Interviewer: The target is a GSKIP domain-containing protein from Apocrita: MYGNRERILDAEQWKVEAQAIIDDVKSHVHDIAISEKLQSTNSSIYLNLTTLEHLRLTIQISADGFRIIGNQHDTVTDANVAETFETPYSLLDFISPQYRQSFSSALTAKLNKLEQKQ

The starting minibinder is: MLFSYRIYRRMSPKKKKEFYKYLFSALERNGIKLNDEKRKKYRRLLEELIEEERERERERERER

Predicted structure:
Amino acid sequence: MYGNRERILDAEQWKVEAQAIIDDVKSHVHDIAISEKLQSTNSSIYLNLTTLEHLRLTIQISADGFRIIGNQHDTVTDANVAETFETPYSLLDFISPQYRQSFSSALTAKLNKLEQKQ
Amino acid sequence: MLFSYRIYRRMSPKKKKEFYKYLFSALERNGIKLNDEKRKKYRRLLEELIEEERERERERERER
């Protein structure tokens, strides 16, 4: 059962997946949103990311993972050279030092809160 | 938010181990020194966090 569902996404389901990712990381970036100019397909969706360093990038999400596909918003460059990340968290960790710090602070604060509830 | 349970649950056992290593590294970057006792404590807390995210994802699925 586990492996049978890995390629049953369509354009609408990619939007749901993308929005969940946006919700996860939006407080750790300057801005992130689904690209309105680069249309989602049954195989991929595009996000426009602005990091806390004000770096603007286009991110492609697909079954292969997360790729920095453009050096600006709404931009696709040569995909053959783009590195693929397994999670959005590792992508942001790689490109954004302020994301690393923001995530680490938020994680520590959340775990402290969980500890106090015990 | 910190991470999506949907992404976590699709990880292989090996990738879940790597994700835990990433989370421990994030704690160390924020100044936590991890001896054996603290590793056990934070491992427990991380398991609680993941379960909390699992519950949030189940709520979202019911609301669709």
């Amino acid at each position: 059962m586990y492996g049978n569902r890995e390629r049953i996404l369509d354009a609408e389901q990619w939007k749901v997946e993308a929005q969940a990712i946006i919700d996860d990381v939006k407080s750790h970036v300057h801005d992130i949103a689904i690209s309105e100019k680069l249309q989602s397909t049954n195989s991929s969706i595009y996000l426009n990311l602005t990091t806390l360093e004000h770096l603007r990038l286009t991110i492609q999400i697909s079954a292969d993972g997360f790729r920095i596909i453009g050096n600006q918003h709404d931009t696709v460059t040569d995909a053959n050279v783009a590195e693929t990340f397994e999670t959005p968290y590792s992508l942001l960790d790689f490109i954004s030092p302020q994301y690393r710090q923001s995530f680490s602070s938020a994680l520590t604060a959340k775990l402290n809160k969980l500890e106090q509830k015990q | 938010m910190l991470f999506s349970y949907r992404i976590y649950r699709r990880m292989s056992p090996k990738k879940k181990k790597e994700f835990y290593k990433y989370l421990f590294s994030a704690l160390e970057r924020n100044g936590i020194k991890l001896n054996d006792e603290k590793r056990k404590k934070y491992r427990r807390l991380l398991e609680e966090l993941i379960e909390e995210e699992r519950e949030r994802e189940r709520e979202r699925e019911r609301e669709r």

Designer: All structures and binding outcomes here are computed predictions, and none has been measured.

Interviewer: Is the binder's L2->I mutant worth pursuing?

Designer: Not for binding, which is predicted to stay about the same. In the binder's opening loop, isoleucine lies against target F103, A106, L107 and K110, just as leucine does. Either branched hydrophobic side chain seems to suit this patch. The starting design remains the running best.

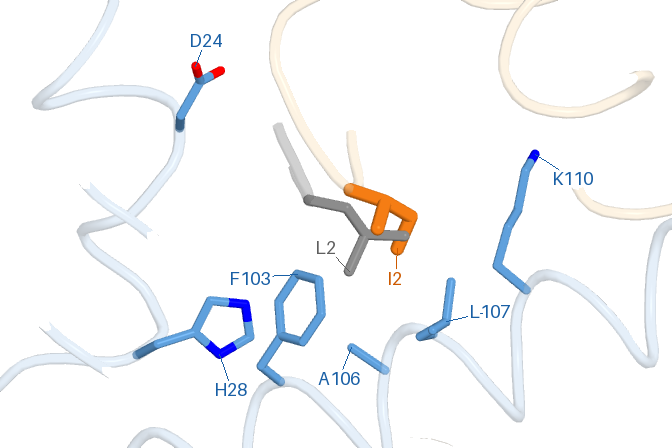
L2->I beside target F103, A106, L107 and K110, with the old side chain gray, the new one orange and target residues blue. Only one of the repeated predictions is pictured each time, with dashes for its possible hydrogen bonds; only those that persist from model to model count as bonds in the text.

Interviewer: Are K15->Y, L27->F and L49->S tolerated together?

Designer: No, predicted affinity falls sharply, and the mutant has no reliable pose. In the running best, helix 2 uses K15 for a salt bridge to target E86 and L27 to cover target L107, T108 and L111. L49, in helix 3, meets target K110, L111 and L114. Lost charge, added bulk or lost hydrophobic surface could each contribute.

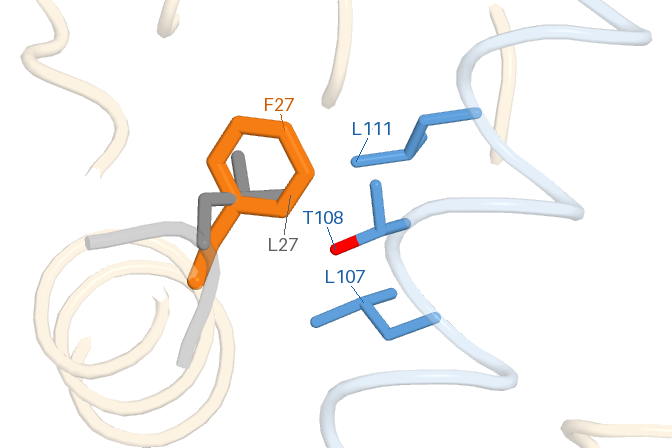
L27->F with target L107, T108 and L111.

Interviewer: Explain what L2->R, R10->K and L27->Q do to binding.

Designer: They greatly impair predicted binding, leaving the binder's placement uncertain. R10, in helix 1, only grazes the target, so I suspect the two leucines. Their replacements bring a charge and a polar amide to the largely hydrophobic face around target L107, though neither is tested alone.

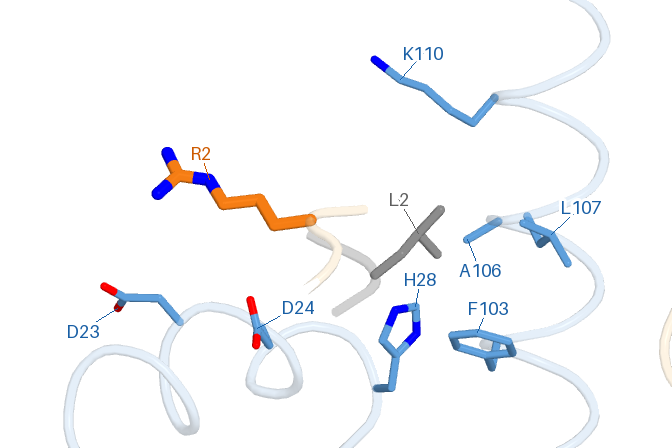
L2->R laid onto the earlier design's pose, near target F103, L107 and K110.

Interviewer: Is the mutant with K15->Q, E18->R and E48->A worth pursuing?

Designer: Yes, it is predicted to bind better and becomes the running best. Q15 gives up the salt bridge to target E86, but R18 makes one from a helix 2 position that had no stable contact. In helix 3, A48 loses a hydrogen bond to target Q118 and only brushes L114. Replacing an acid with a base near E86 plausibly helps, but the gain belongs to the set.

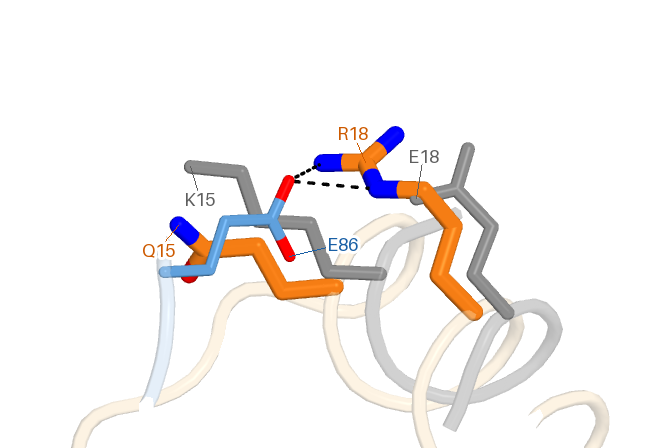
K15->Q and E18->R with target E86.

Interviewer: Are L2->K, S4->F and L46->K tolerated without loss of affinity?

Designer: No, the predicted loss is large, and no dependable pose emerges. Lysines replace leucines that contact target F103 and L107 from the opening loop and L111 from helix 3. A bulky ring also replaces S4, whose backbone hydrogen-bonds to target D24 and Y89. Burying charge or crowding the loop could be responsible.

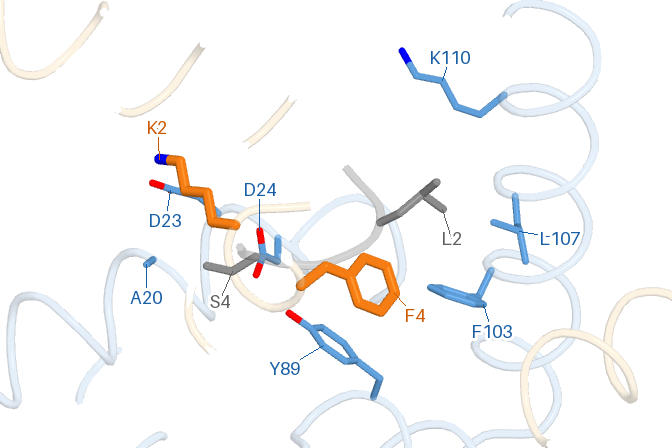
L2->K and S4->F laid onto the earlier design's pose, near target D24, Y89, F103 and L107.

Interviewer: What do R6->L and Y42->D do to binding?

Designer: They weaken it in the prediction. In helix 1, leucine loses the salt bridge to target E17 and only skims V16, E17 and A20. In helix 3, aspartate scarcely reaches target L111, which the tyrosine ring rests against. Either loss could matter, so the running best keeps R6 and Y42.

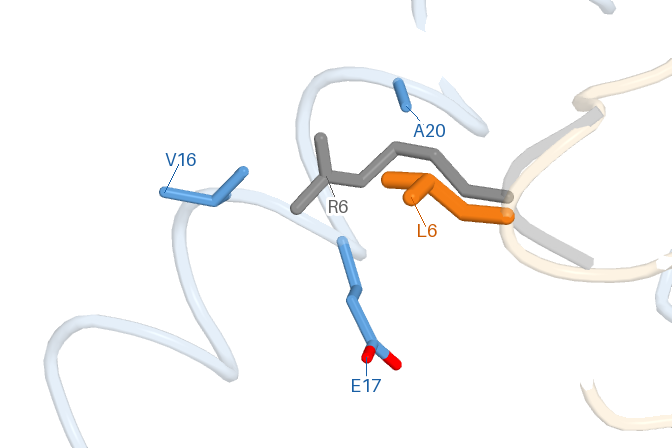
R6->L with target V16, E17 and A20.

Interviewer: Is the L2->M and F19->L mutant worth pursuing?

Designer: No, it is expected to bind worse. M2 keeps target F103, A106 and L107 but misses K110. In helix 2, L19 loses the contact that phenylalanine makes with target Y89, and the binder's M1 also drops its backbone hydrogen bond to target H28. Both substitutions stay hydrophobic, which suggests shape matters too.

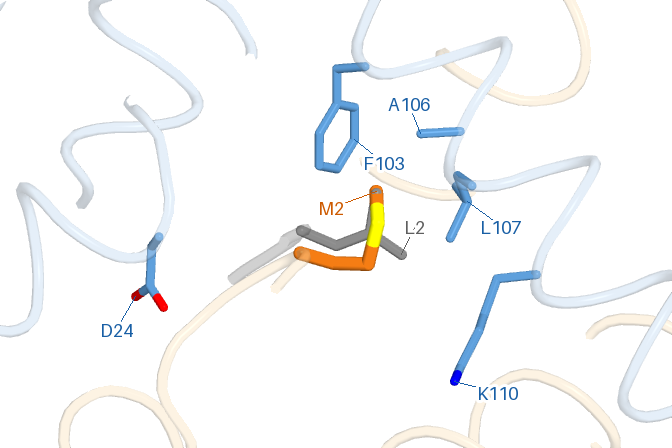
L2->M with target F103, A106, L107 and K110.

Interviewer: Is Y22->F tolerated?

Designer: Yes, and predicted affinity even improves, making this the running best. Both rings sit in helix 2 against target Y89, D93 and F103, while the binder's L27 and N30 lose some packing on target T108. The contacts show no clear cause for the gain. Perhaps the hydroxyl is costly to bury here, and the bare ring avoids that cost.

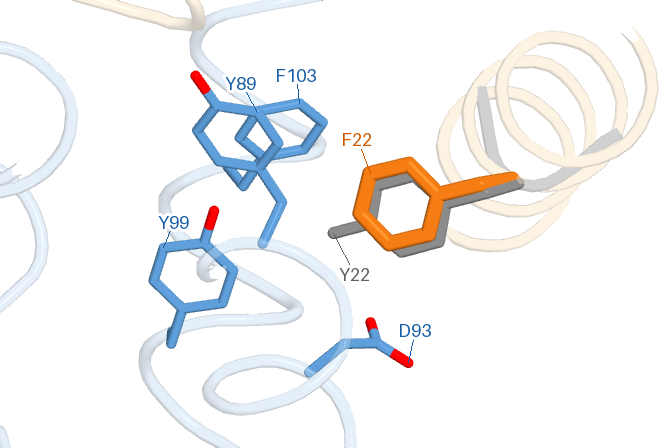
Y22->F with target Y89, D93, Y99 and F103.

Interviewer: Explain the effect of M1->H with M11->Y.

Designer: They severely impair modelled binding. The binder's H1 keeps the backbone hydrogen bond to target H28, and Y11, in the loop after helix 1, settles against target T87, which methionine hardly reaches. These contacts don't explain the drop. Both methionines stay.

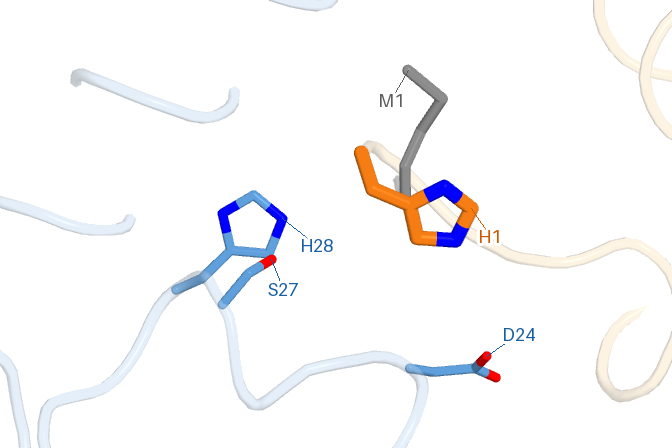
The binder's M1->H with target D24, S27 and H28.

Interviewer: Is the L27->A mutant worth pursuing?

Designer: No, its predicted binding is far worse. Leucine reaches from helix 2 to target L107 and L111, whereas alanine just grazes L107 and T108. The binder's L45 loses its contact with target L111 too. This substitution comes alone, so it is good evidence that L27 matters, probably by filling hydrophobic space that a methyl group leaves empty.

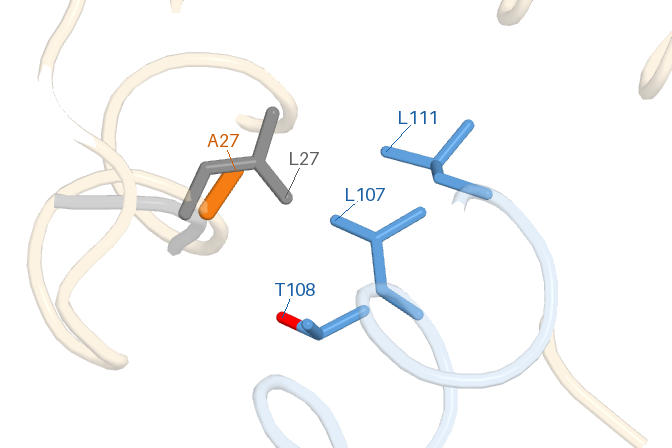
L27->A with target L107, T108 and L111.

Interviewer: Does affinity survive S4->A, R6->F and L23->E?

Designer: No, it is predicted to drop steeply, with no trustworthy pose. Alanine lacks the hydroxyl with which S4 bonds to target D24, and phenylalanine cannot form a salt bridge with target E17. Glutamate puts a charge where L23, in helix 2, lies against target F103 and L107. All three are plausible causes.

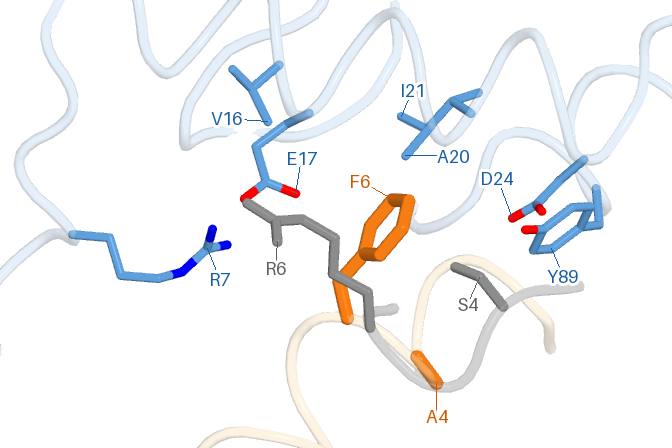
R6->F and S4->A with target E17, A20, D24 and Y89.

Interviewer: What does L49->Y do to binding?

Designer: It greatly weakens predicted binding. Leucine meets target K110, L111 and L114, but tyrosine keeps only K110, and the binder's E52 loses its salt bridge to that lysine. New contacts from the binder's L27 and I32 to target T108 don't compensate. The ring probably fits poorly where helix 3 meets the target.

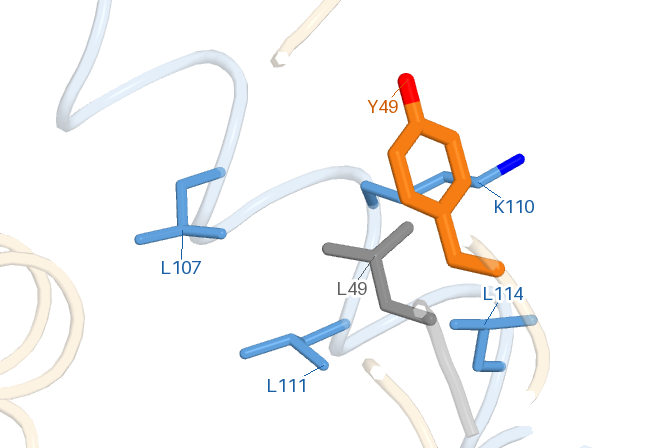
L49->Y with target L107, K110, L111 and L114.

Interviewer: Is the mutant with I7->L and R29->Y worth pursuing?

Designer: Yes, it binds better in the prediction and becomes the running best. In helix 1, L7 keeps target P88 and Y89 and adds the target's M1, while the binder's R10 and M11 pick up target Y2 and M1, respectively. In helix 2, Y29 gives up a salt bridge to target D93 and a hydrogen bond to S104, and lies against R100 and Q101. Wider packing may help, as may removing a positive charge beside target R100, but I can't separate them.

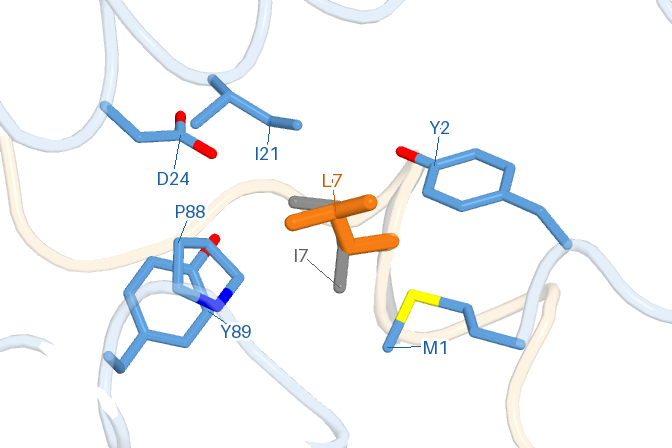
I7->L with target M1, Y2, P88 and Y89.

Interviewer: Is L45->F tolerated without loss of affinity?

Designer: No, some predicted affinity is lost. In helix 3, phenylalanine keeps target L111 and E115 but trades L114 for Q118. The binder's L49 also loses target L111 and L114, and E52 loses its salt bridge to target K110. The larger ring seems to unseat its neighbors along the helix.

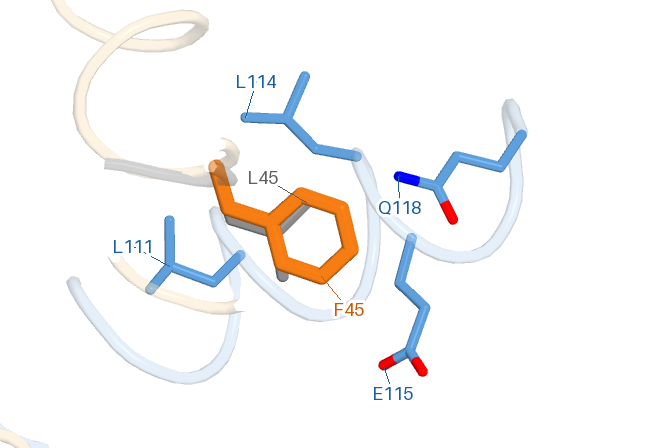
L45->F with target L111, L114, E115 and Q118.

Interviewer: Explain what A26->L and A48->Y do.

Designer: They impair computed binding. In helix 2, A26 sits against target F103 and S104, with a backbone hydrogen bond to S104. Leucine additionally reaches R100 and L107 but loses that bond, and the binder's F22 loses target F103. Y48 only brushes target L114 and Q118. Crowding at position 26 is my guess, though the pair leaves it unproven.

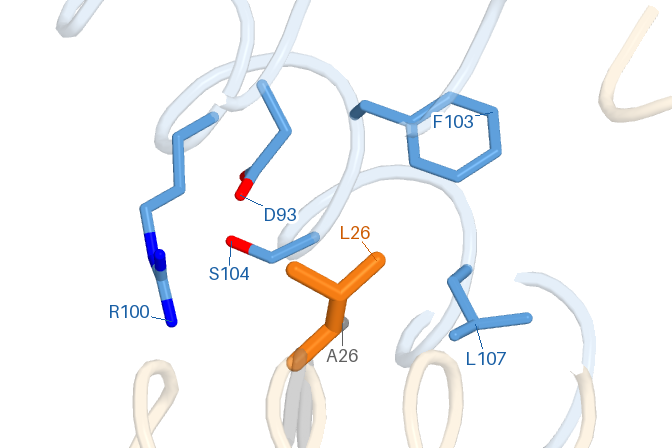
A26->L with target R100, F103, S104 and L107.

Interviewer: Is the mutant with F22->W, N30->R and L46->F worth pursuing?

Designer: No, it is predicted to bind worse. W22 holds target Y89 and F103 but loses S90 and D93. At the end of helix 2, R30 lies against target S104, S105 and T108 without asparagine's hydrogen bonds to the last two. F46 still meets target L111. The larger side chains may fit less well, but no single one can be blamed.

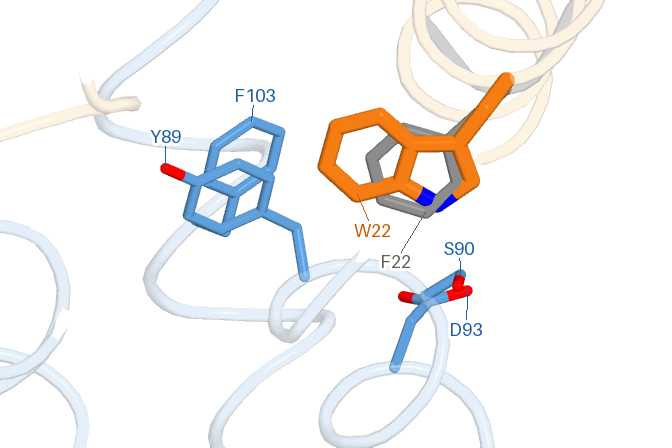
F22->W with target Y89, S90, D93 and F103.

Interviewer: Are A26->V, L45->P and L49->F tolerated?

Designer: No, the predicted loss is large. V26 keeps alanine's contacts and adds target L107. P45 hardly touches target L111, L114 and E115, and proline probably distorts helix 3. F49 meets target L107 and K110 but loses L111 and L114, much as tyrosine does. That points toward helix 3, without clearing the valine.

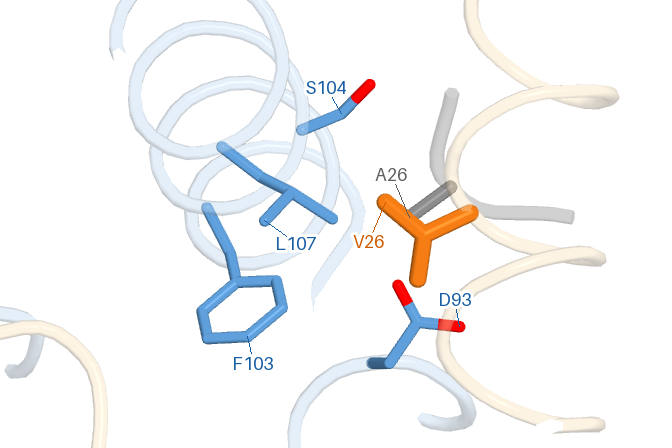
A26->V with target D93, F103, S104 and L107.

Interviewer: Which design is best overall?

Designer: The one carrying I7->L, K15->Q, E18->R, Y22->F, R29->Y and E48->A, which is predicted to bind far better than the start, with a confidently modelled interface: MLFSYRLYRRMSPKQKKRFYKFLFSALEYNGIKLNDEKRKKYRRLLEALIEEERERERERERER

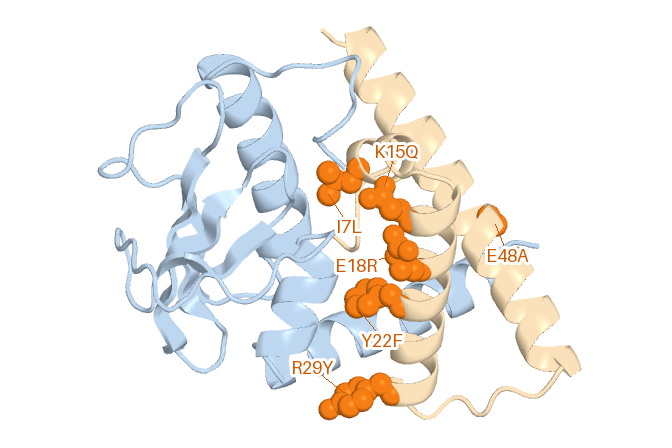
The final complex, with the target pale blue, the binder pale orange and side chains that differ from the start as orange spheres.

Interviewer: What does this target want from a binder?

Designer: The predictions favor hydrophobic side chains of the right size along target F103, L107, L111 and L114. The binder supplies leucines at 2, 23, 27, 45, 46 and 49, backed by Y42, and isoleucine also serves at 2. Around target Y89, the best design uses F3, L7, F19 and F22. Single substitutions give the firmest evidence, favoring leucine at 27, 45 and 49 and phenylalanine over tyrosine at 22.

Combined substitutions more tentatively favor a small residue at 26, tyrosine at 29, and polar partners at the edges: binder S4 for target D24, R6 for E17, R18 for E86, and N30 for S105 and T108. The binder's E52 also pairs with target K110.

The predictions argue against charges on the hydrophobic face, shrinking L27, rings at 45 or 49, and proline within helix 3. Added bulk appears especially risky when it costs neighboring residues their contacts.